Editing a minibinder against an S4 domain protein

Our target is an RNA-binding S4 domain-containing protein from Sphingorhabdus sp., or possibly one domain of it: MRIDKLLFFLRFAKSRTLAQVWAESGHIRVNSRRVEKASLSIAIGDVITLPKGDAVVTFKLMSMPVRRGPACEAGLCYQLMD

We start from this helical minibinder of 79 residues: SLVRRFNRYLFEEAKKLGVKSKIDILMAAAQFKLAVREKGGKDSKAFQREAQALIDDFGKKDKKLGEAFEKAYLKAVNQ

Here is the predicted structure of the unmutated complex.
Amino acid sequence: MRIDKLLFFLRFAKSRTLAQVWAESGHIRVNSRRVEKASLSIAIGDVITLPKGDAVVTFKLMSMPVRRGPACEAGLCYQLMD
Amino acid sequence: SLVRRFNRYLFEEAKKLGVKSKIDILMAAAQFKLAVREKGGKDSKAFQREAQALIDDFGKKDKKLGEAFEKAYLKAVNQ
Repeated sequence: MRIDKLLFFLRFAKSRTLAQVWAESGHIRVNSRRVEKASLSIAIGDVITLPKGDAVVTFKLMSMPVRRGPACEAGLCYQLMD
Repeated sequence: SLVRRFNRYLFEEAKKLGVKSKIDILMAAAQFKLAVREKGGKDSKAFQREAQALIDDFGKKDKKLGEAFEKAYLKAVNQ
């Protein structure tokens, strides 16, 4: 799944457009590597690090979301890392 | 712990060098923590290679941040 769609489905971004801009800004990392394209393909087990407010959040993708559902459904797809 | 020492030294060195972006410092701290978790501690060759790769990568975008990272890394692993 593309990282921009993933971030939208997981509710880290409010829209696909915002997710796309964010991914291309160079502020997101996947498996410790800076993301340069919003089309980067994400697999189960990948580790994503991104800014959120005044903090940085790191999570591991555990399953693929099938839609942008409620926050509880999104939360089942990933595991926050400390 | 190694991560706690690195974080302390990273913020100290970043301040000394005038690194402006607090979020970039926090991102560097997050990547070091992930490297320790995923590649092992200071004596792991995989970790040592990852730490150098992070120094180079952060330094490519922000020379001062890369320098702060390297200094913090060397201080943290030698304690």

The site has a basic side, with the target's Arg29, Arg33 and Arg34, and a more nonpolar patch around Thr49, Leu50, Pro51 and Val56. The binder's second helix lays Ile23 and Met27 on that patch, while its third helix presents Glu50, Asp57 and Phe58 to the arginines.

None of these binders has been made or tested, so every structure and outcome here is a prediction. We compare each mutant with the best design so far, which we call the reference.

1. We begin with L26K, on the second helix, where the binder's Leu26 only grazes the target's Asp54, Ala55 and Val56. This mutant is expected to bind about as well as the reference does. The lysine makes a hydrogen bond to the backbone of Asp54, but water may compete well for such a bond. We keep the starting design.

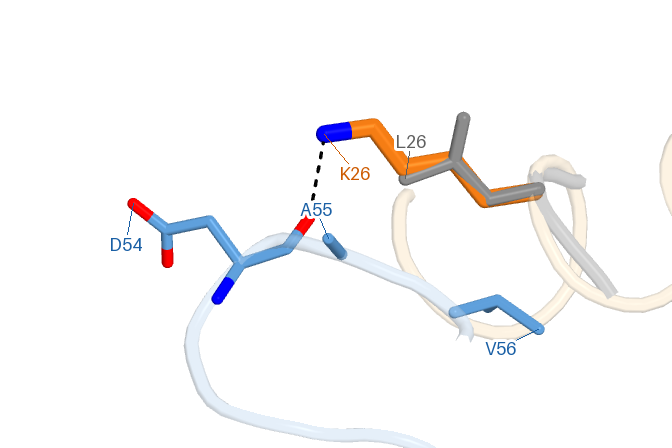
L26K beside the target's Asp54, Ala55 and Val56, with the old side chain gray, the new one orange and target residues blue. These views use one predicted model apiece and draw its polar contacts as dashes; the text follows the consensus of the predictions, so the two can differ.

2. Next come Q31E and K61F together. On the second helix, Gln31 rests against the target's Arg29 and hydrogen bonds to Ser32 and Thr49; on the third, Lys61 lies against Arg34. This variant shows a gain in predicted affinity and becomes the reference. Glu31 gives up the Thr49 bond, keeps the one to Ser32 and forms a salt bridge with Arg29, while Phe61 covers Gly26, His27 and Arg34. Elsewhere, the binder's Asp24 bonds to His27, Met27 reaches Pro51 and Ala30 meets Val56, though Ile23, Lys33 and Leu34 lose some packing. Adding an acid and replacing a lysine with a ring both plausibly suit a basic surface, but we cannot divide the credit.

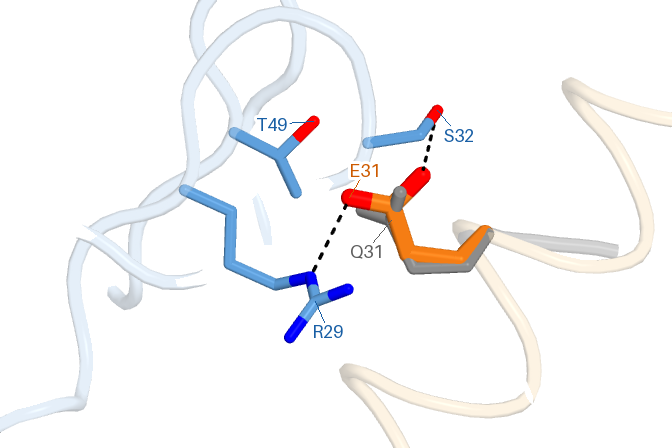
Q31E with the target's Arg29, Ser32 and Thr49.

3. K33R changes a second-helix lysine that now only brushes the target's Asp82. By the model's reckoning, this mutant is about as good a binder as the reference. Arginine touches Asp82 just as lightly, so the same charge in a marginal spot seems to matter little. Lys33 stays.

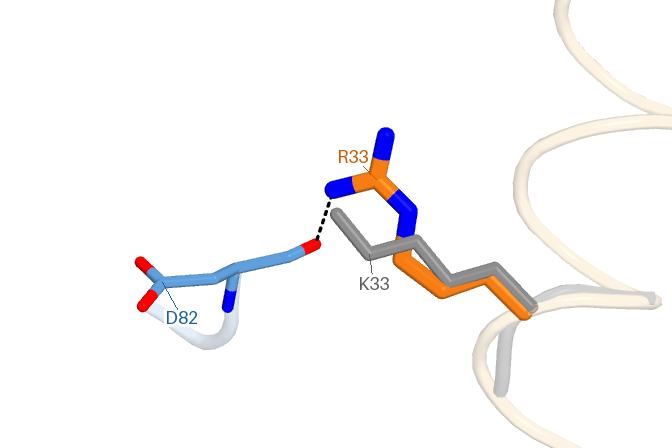
K33R next to the target's Asp82.

4. E31S replaces the binder's glutamate that pairs with the target's Arg29 and bonds to Ser32. Once it is introduced, the design becomes a weaker binder in the prediction, so we keep Glu31. Serine makes only faint contact with either residue. It is short and uncharged, and the missing salt bridge and hydrogen bond are the likely cost.

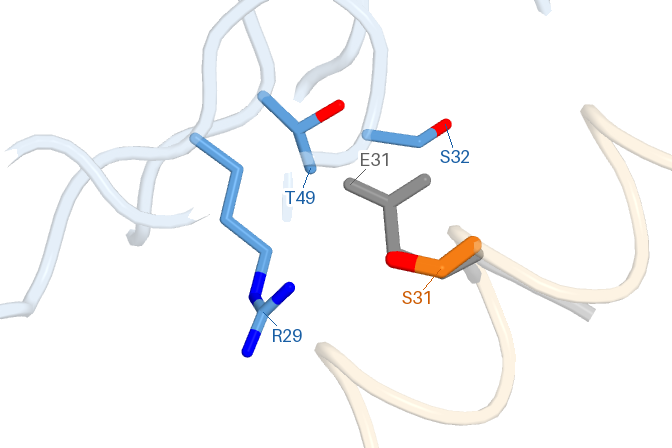
E31S with the target's Arg29, Ser32 and Thr49.

5. K71R takes us to the fourth helix, where Lys71 has no lasting contact with the target. This form is modelled to grip about as tightly as the reference, and we leave it aside. Arginine finds no partner either. The binder's Asp24 loses its bond to His27, and Met27 its packing against Pro51, which suggests that those particular contacts can lapse at little cost.

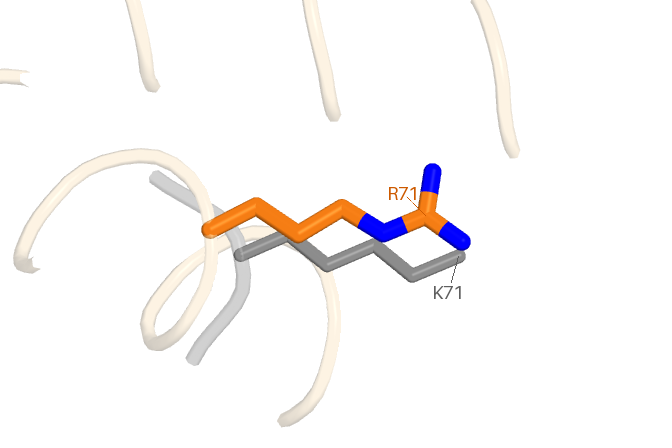
K71R, with no target residue near enough to be drawn.

6. Now we combine R37D and D57Q. Arg37, on the second helix, skims the target's Met81 and Asp82, and Asp57, on the third, forms a salt bridge with Arg29. The prediction is a large regression from the reference, and we drop both edits. No reliable bound arrangement emerges, so we have no new contacts to read. Glutamine cannot keep the salt bridge, and an aspartate at 37 might repel Asp82; either or both could be responsible.

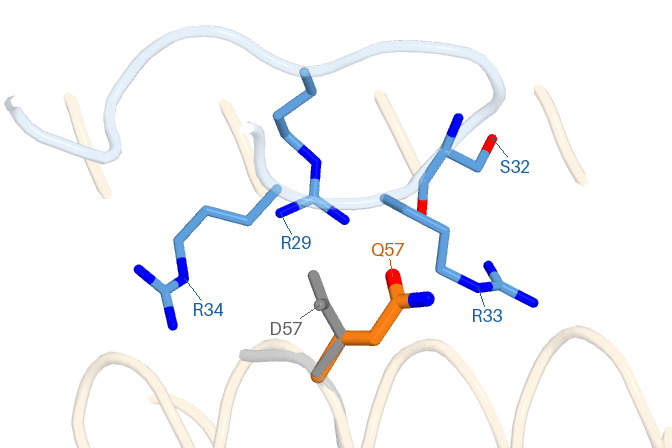
D57Q, laid onto the reference's pose, with the target's Arg29, Ser32, Arg33 and Arg34.

7. This mutant carries M27Y and A53S. The binder's Met27 nestles among the target's Arg29, Thr49, Leu50, Pro51 and Val56, while Ala53, on the third helix, just reaches Arg33. The mutant is expected to bind far less avidly than the reference, and is not kept. Its placement on the target is uncertain. We might suspect the change to the closely packed methionine, but this pair alone cannot settle that.

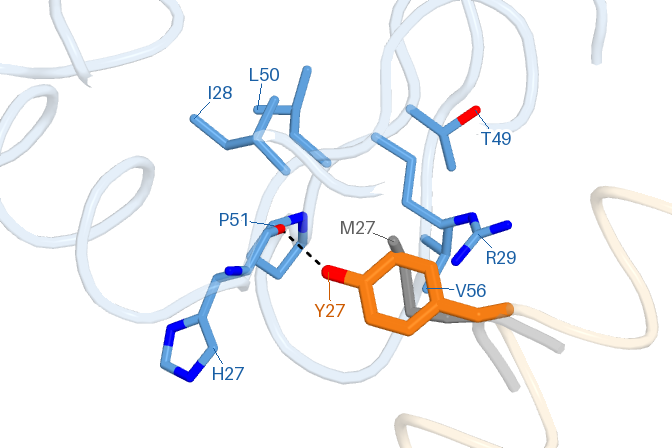
M27Y among target residues including Ile28, Arg29, Thr49, Leu50, Pro51 and Val56.

8. Here is M27Y alone, replacing that same methionine between the target's Arg29 and the nonpolar patch. The result is a large loss in computed affinity, again without a dependable pose. So the tyrosine is enough to do the damage, and the effect of A53S remains unknown. Flexible methionine probably fits a space that cannot take a rigid ring with a polar tip. Met27 stays.

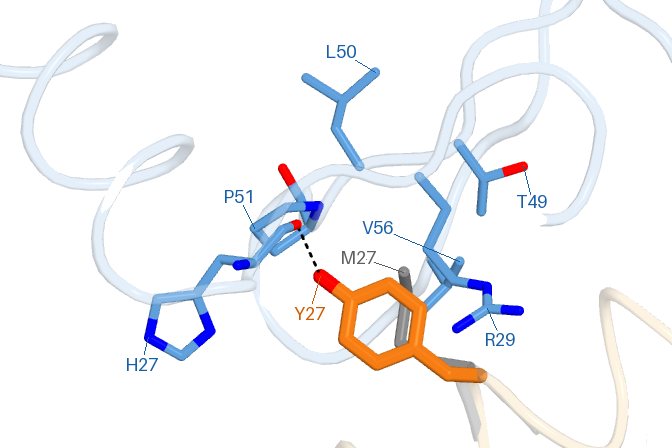
M27Y with the target's His27, Arg29, Thr49, Leu50, Pro51 and Val56.

9. E50P edits the third helix, where Glu50 makes a salt bridge with the target's Arg33. By the model's reckoning, this mutant is a weaker binder than the reference, so Glu50 remains. Proline holds no consistent contact with the target. It removes the charge pair and also tends to distort helices, and both effects may contribute.

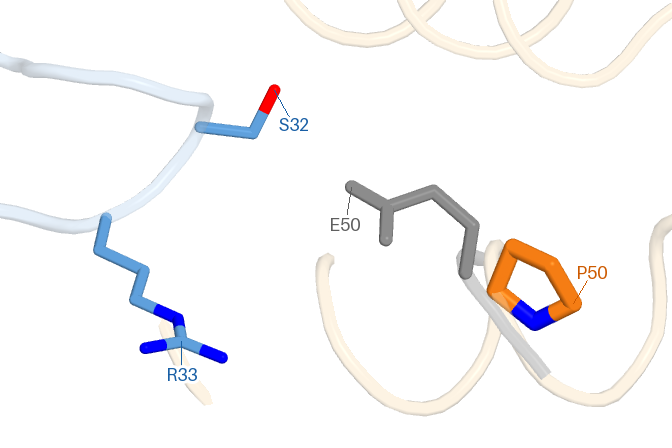
E50P near the target's Ser32 and Arg33.

10. Staying on that helix, we take E50T with F58E. Glu50 pairs with the target's Arg33, and Phe58 leans on Arg29. With these edits in place, the predicted binding becomes much weaker, and we keep neither. The mutant cannot be positioned with confidence. Its new acid evidently fails to make up for what is removed, perhaps because the ring's packing matters, but we cannot separate that from the loss of Glu50.

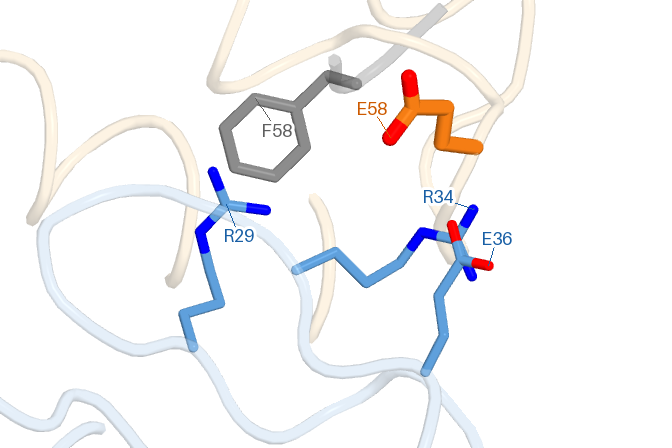
F58E, laid onto the reference's pose, with the target's Arg29, Arg34 and Glu36.

11. R37Y returns to the binder's arginine that lightly touches the target's Met81 and Asp82. This form is predicted to grip far less tightly, so Arg37 stays. Yet tyrosine packs against Met81 and the binder's Lys33 settles against Asp82, although Asp24 loses its bond to His27. These contacts do not explain so large a drop. Arginine may offer a longer-range attraction to Asp82, which would also fit the mutant containing R37D.

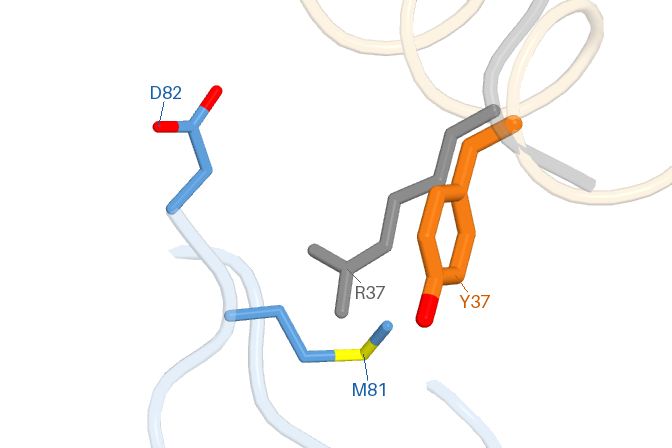
R37Y beside the target's Met81 and Asp82.

12. L34T alters a second-helix leucine in loose contact with the target's Ser32, Val47, Thr58 and Met81. The computed outcome is a step back from the reference, and we retain leucine. Threonine still brushes Ser32 and Thr58 but no longer reaches Val47 or Met81. Even light nonpolar contact may be useful here, and threonine is also less at home in a helix.

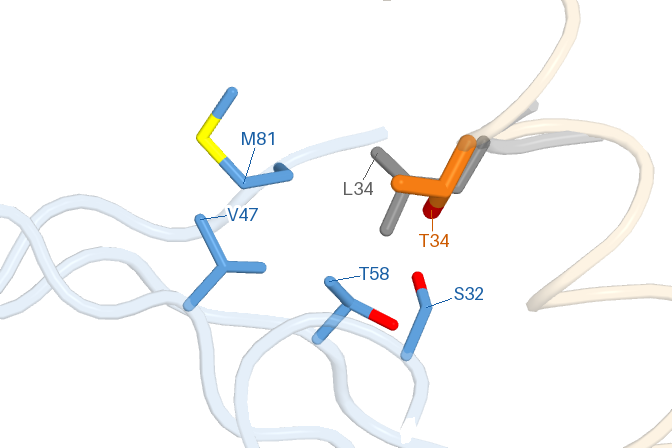
L34T with the target's Ser32, Val47, Thr58 and Met81.

13. L26K comes up again, now on the design carrying Glu31 and Phe61, where Leu26 grazes the target's Asp54 and Val56. This mutant is expected to bind more avidly, and it becomes the reference. Lys26 hydrogen bonds to the backbone of Asp54, and the binder's Asp57 gains packing against Arg33 and a bond to the backbone of Arg34. The same lysine bond brings no clear benefit in the starting design, so the gain seems to depend on the surrounding interface, perhaps through the closer fit of Asp57.

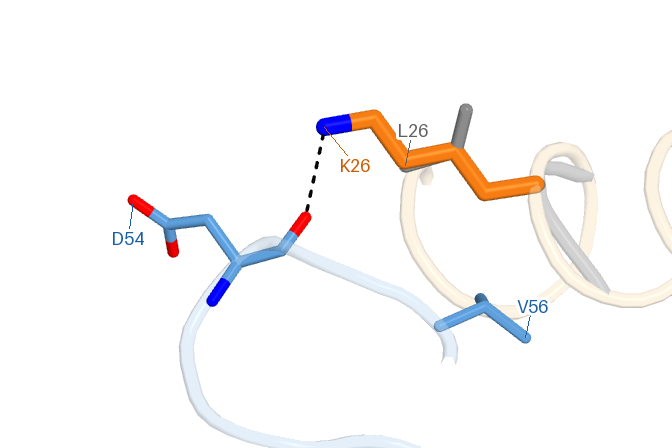
L26K with the target's Asp54 and Val56.

14. We now pair E31W with R37Y. Glu31 engages the target's Arg29 and Ser32, and Arg37 sits at the edge of Met81 and Asp82. This variant shows a large loss in predicted affinity and is set aside, with no trustworthy pose to inspect. Bulky, neutral tryptophan cannot supply the salt bridge, but R37Y alone is very damaging in the previous reference, so the tryptophan's share is unknown.

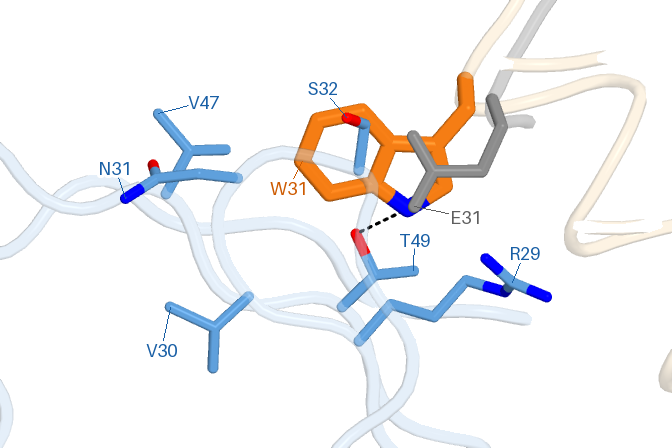
E31W among target residues including Arg29, Ser32, Val47 and Thr49.

15. I23Y and L54D edit the second and third helices respectively. Ile23 rests on the target's Pro51 and Ala55, and Leu54 lies just within reach of Arg29, Ser32 and Arg33. By the model's reckoning, this is a far weaker binder, and the reference stands. Tyr23 packs against His27, Pro51 and Val56 and bonds to the His27 backbone, while Asp54 of the binder forms no salt bridge. Meanwhile, the binder's Met27 loses its packing with Leu50 and Pro51, and Asp57 with Arg33. The tyrosine may crowd Met27, or losing the leucine may loosen the binder's helices.

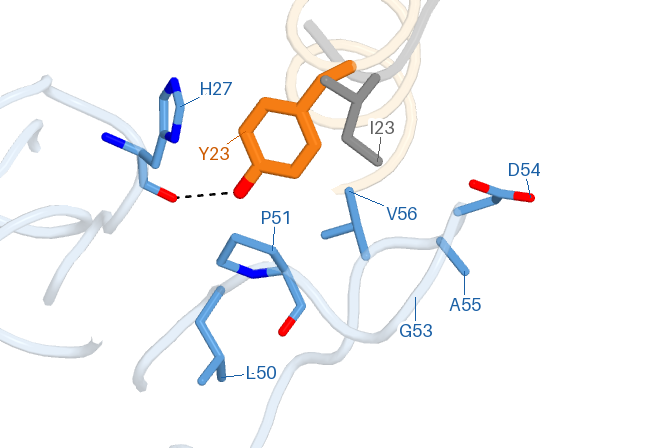
I23Y among target residues including His27, Pro51, Ala55 and Val56.

16. F58E and F61D put acids in place of the third helix's Phe58, which lies against the target's Arg29, and Phe61, which covers Gly26, His27 and Arg34. This form is modelled to grip far less tightly, and we discard it. No convincing bound structure is found. The rings probably offer the arginines and their neighbours a broad packing surface that small acids cannot, though neither edit is tested alone.

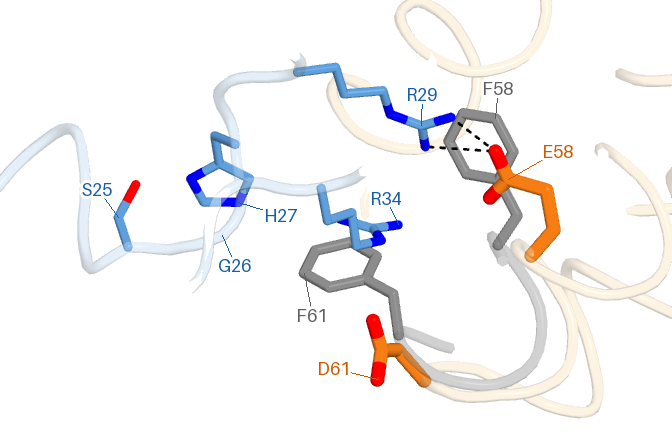
F58E and F61D with the target's Ser25, Gly26, His27, Arg29 and Arg34.

The best design overall carries L26K, Q31E and K61F. It is predicted to bind far better than the starting design, and its interface is modelled with confidence.

Here is its sequence: SLVRRFNRYLFEEAKKLGVKSKIDIKMAAAEFKLAVREKGGKDSKAFQREAQALIDDFGKFDKKLGEAFEKAYLKAVNQ

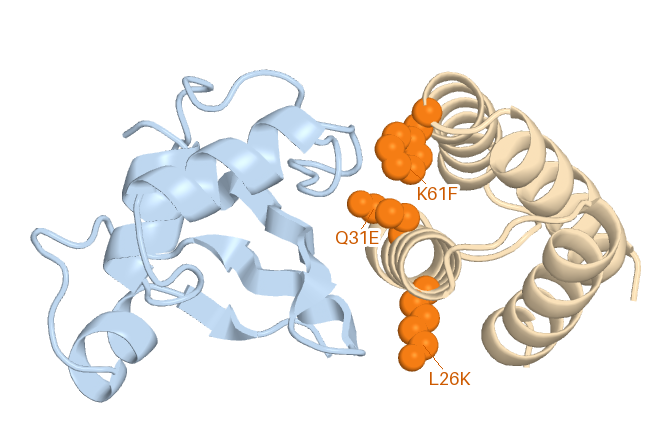
The whole final complex, with the target pale blue, the binder pale orange and the side chains changed by L26K, Q31E and K61F as orange spheres.

So what does this target want? The predictions favor a binder that meets its arginines with both charge and packing. Acids at binder positions 31 and 57 pair with the target's Arg29, and an acid at 50 pairs with Arg33. Single edits support Glu31 and, less cleanly, Glu50. Aromatic rings at 58 and 61 lie against Arg29 and Arg34, though the evidence for them, as for Asp57, comes from paired edits.

On the nonpolar patch, the predictions favor a flexible methionine at binder position 27, flanked by Ile23 and Ala30. They also favor a lysine at 26, reaching the backbone of the target's Asp54, once Glu31 and Phe61 are present. The binder's Leu34 and Arg37 are worth keeping despite their light contacts.

The predictions argue against tyrosine at 27 or 37, serine at 31, threonine at 34 and proline at 50. They also discourage trading the third helix's hydrophobic side chains for acids simply because the target is basic: negative charge appears to help where it can form a salt bridge while leaving the packing intact.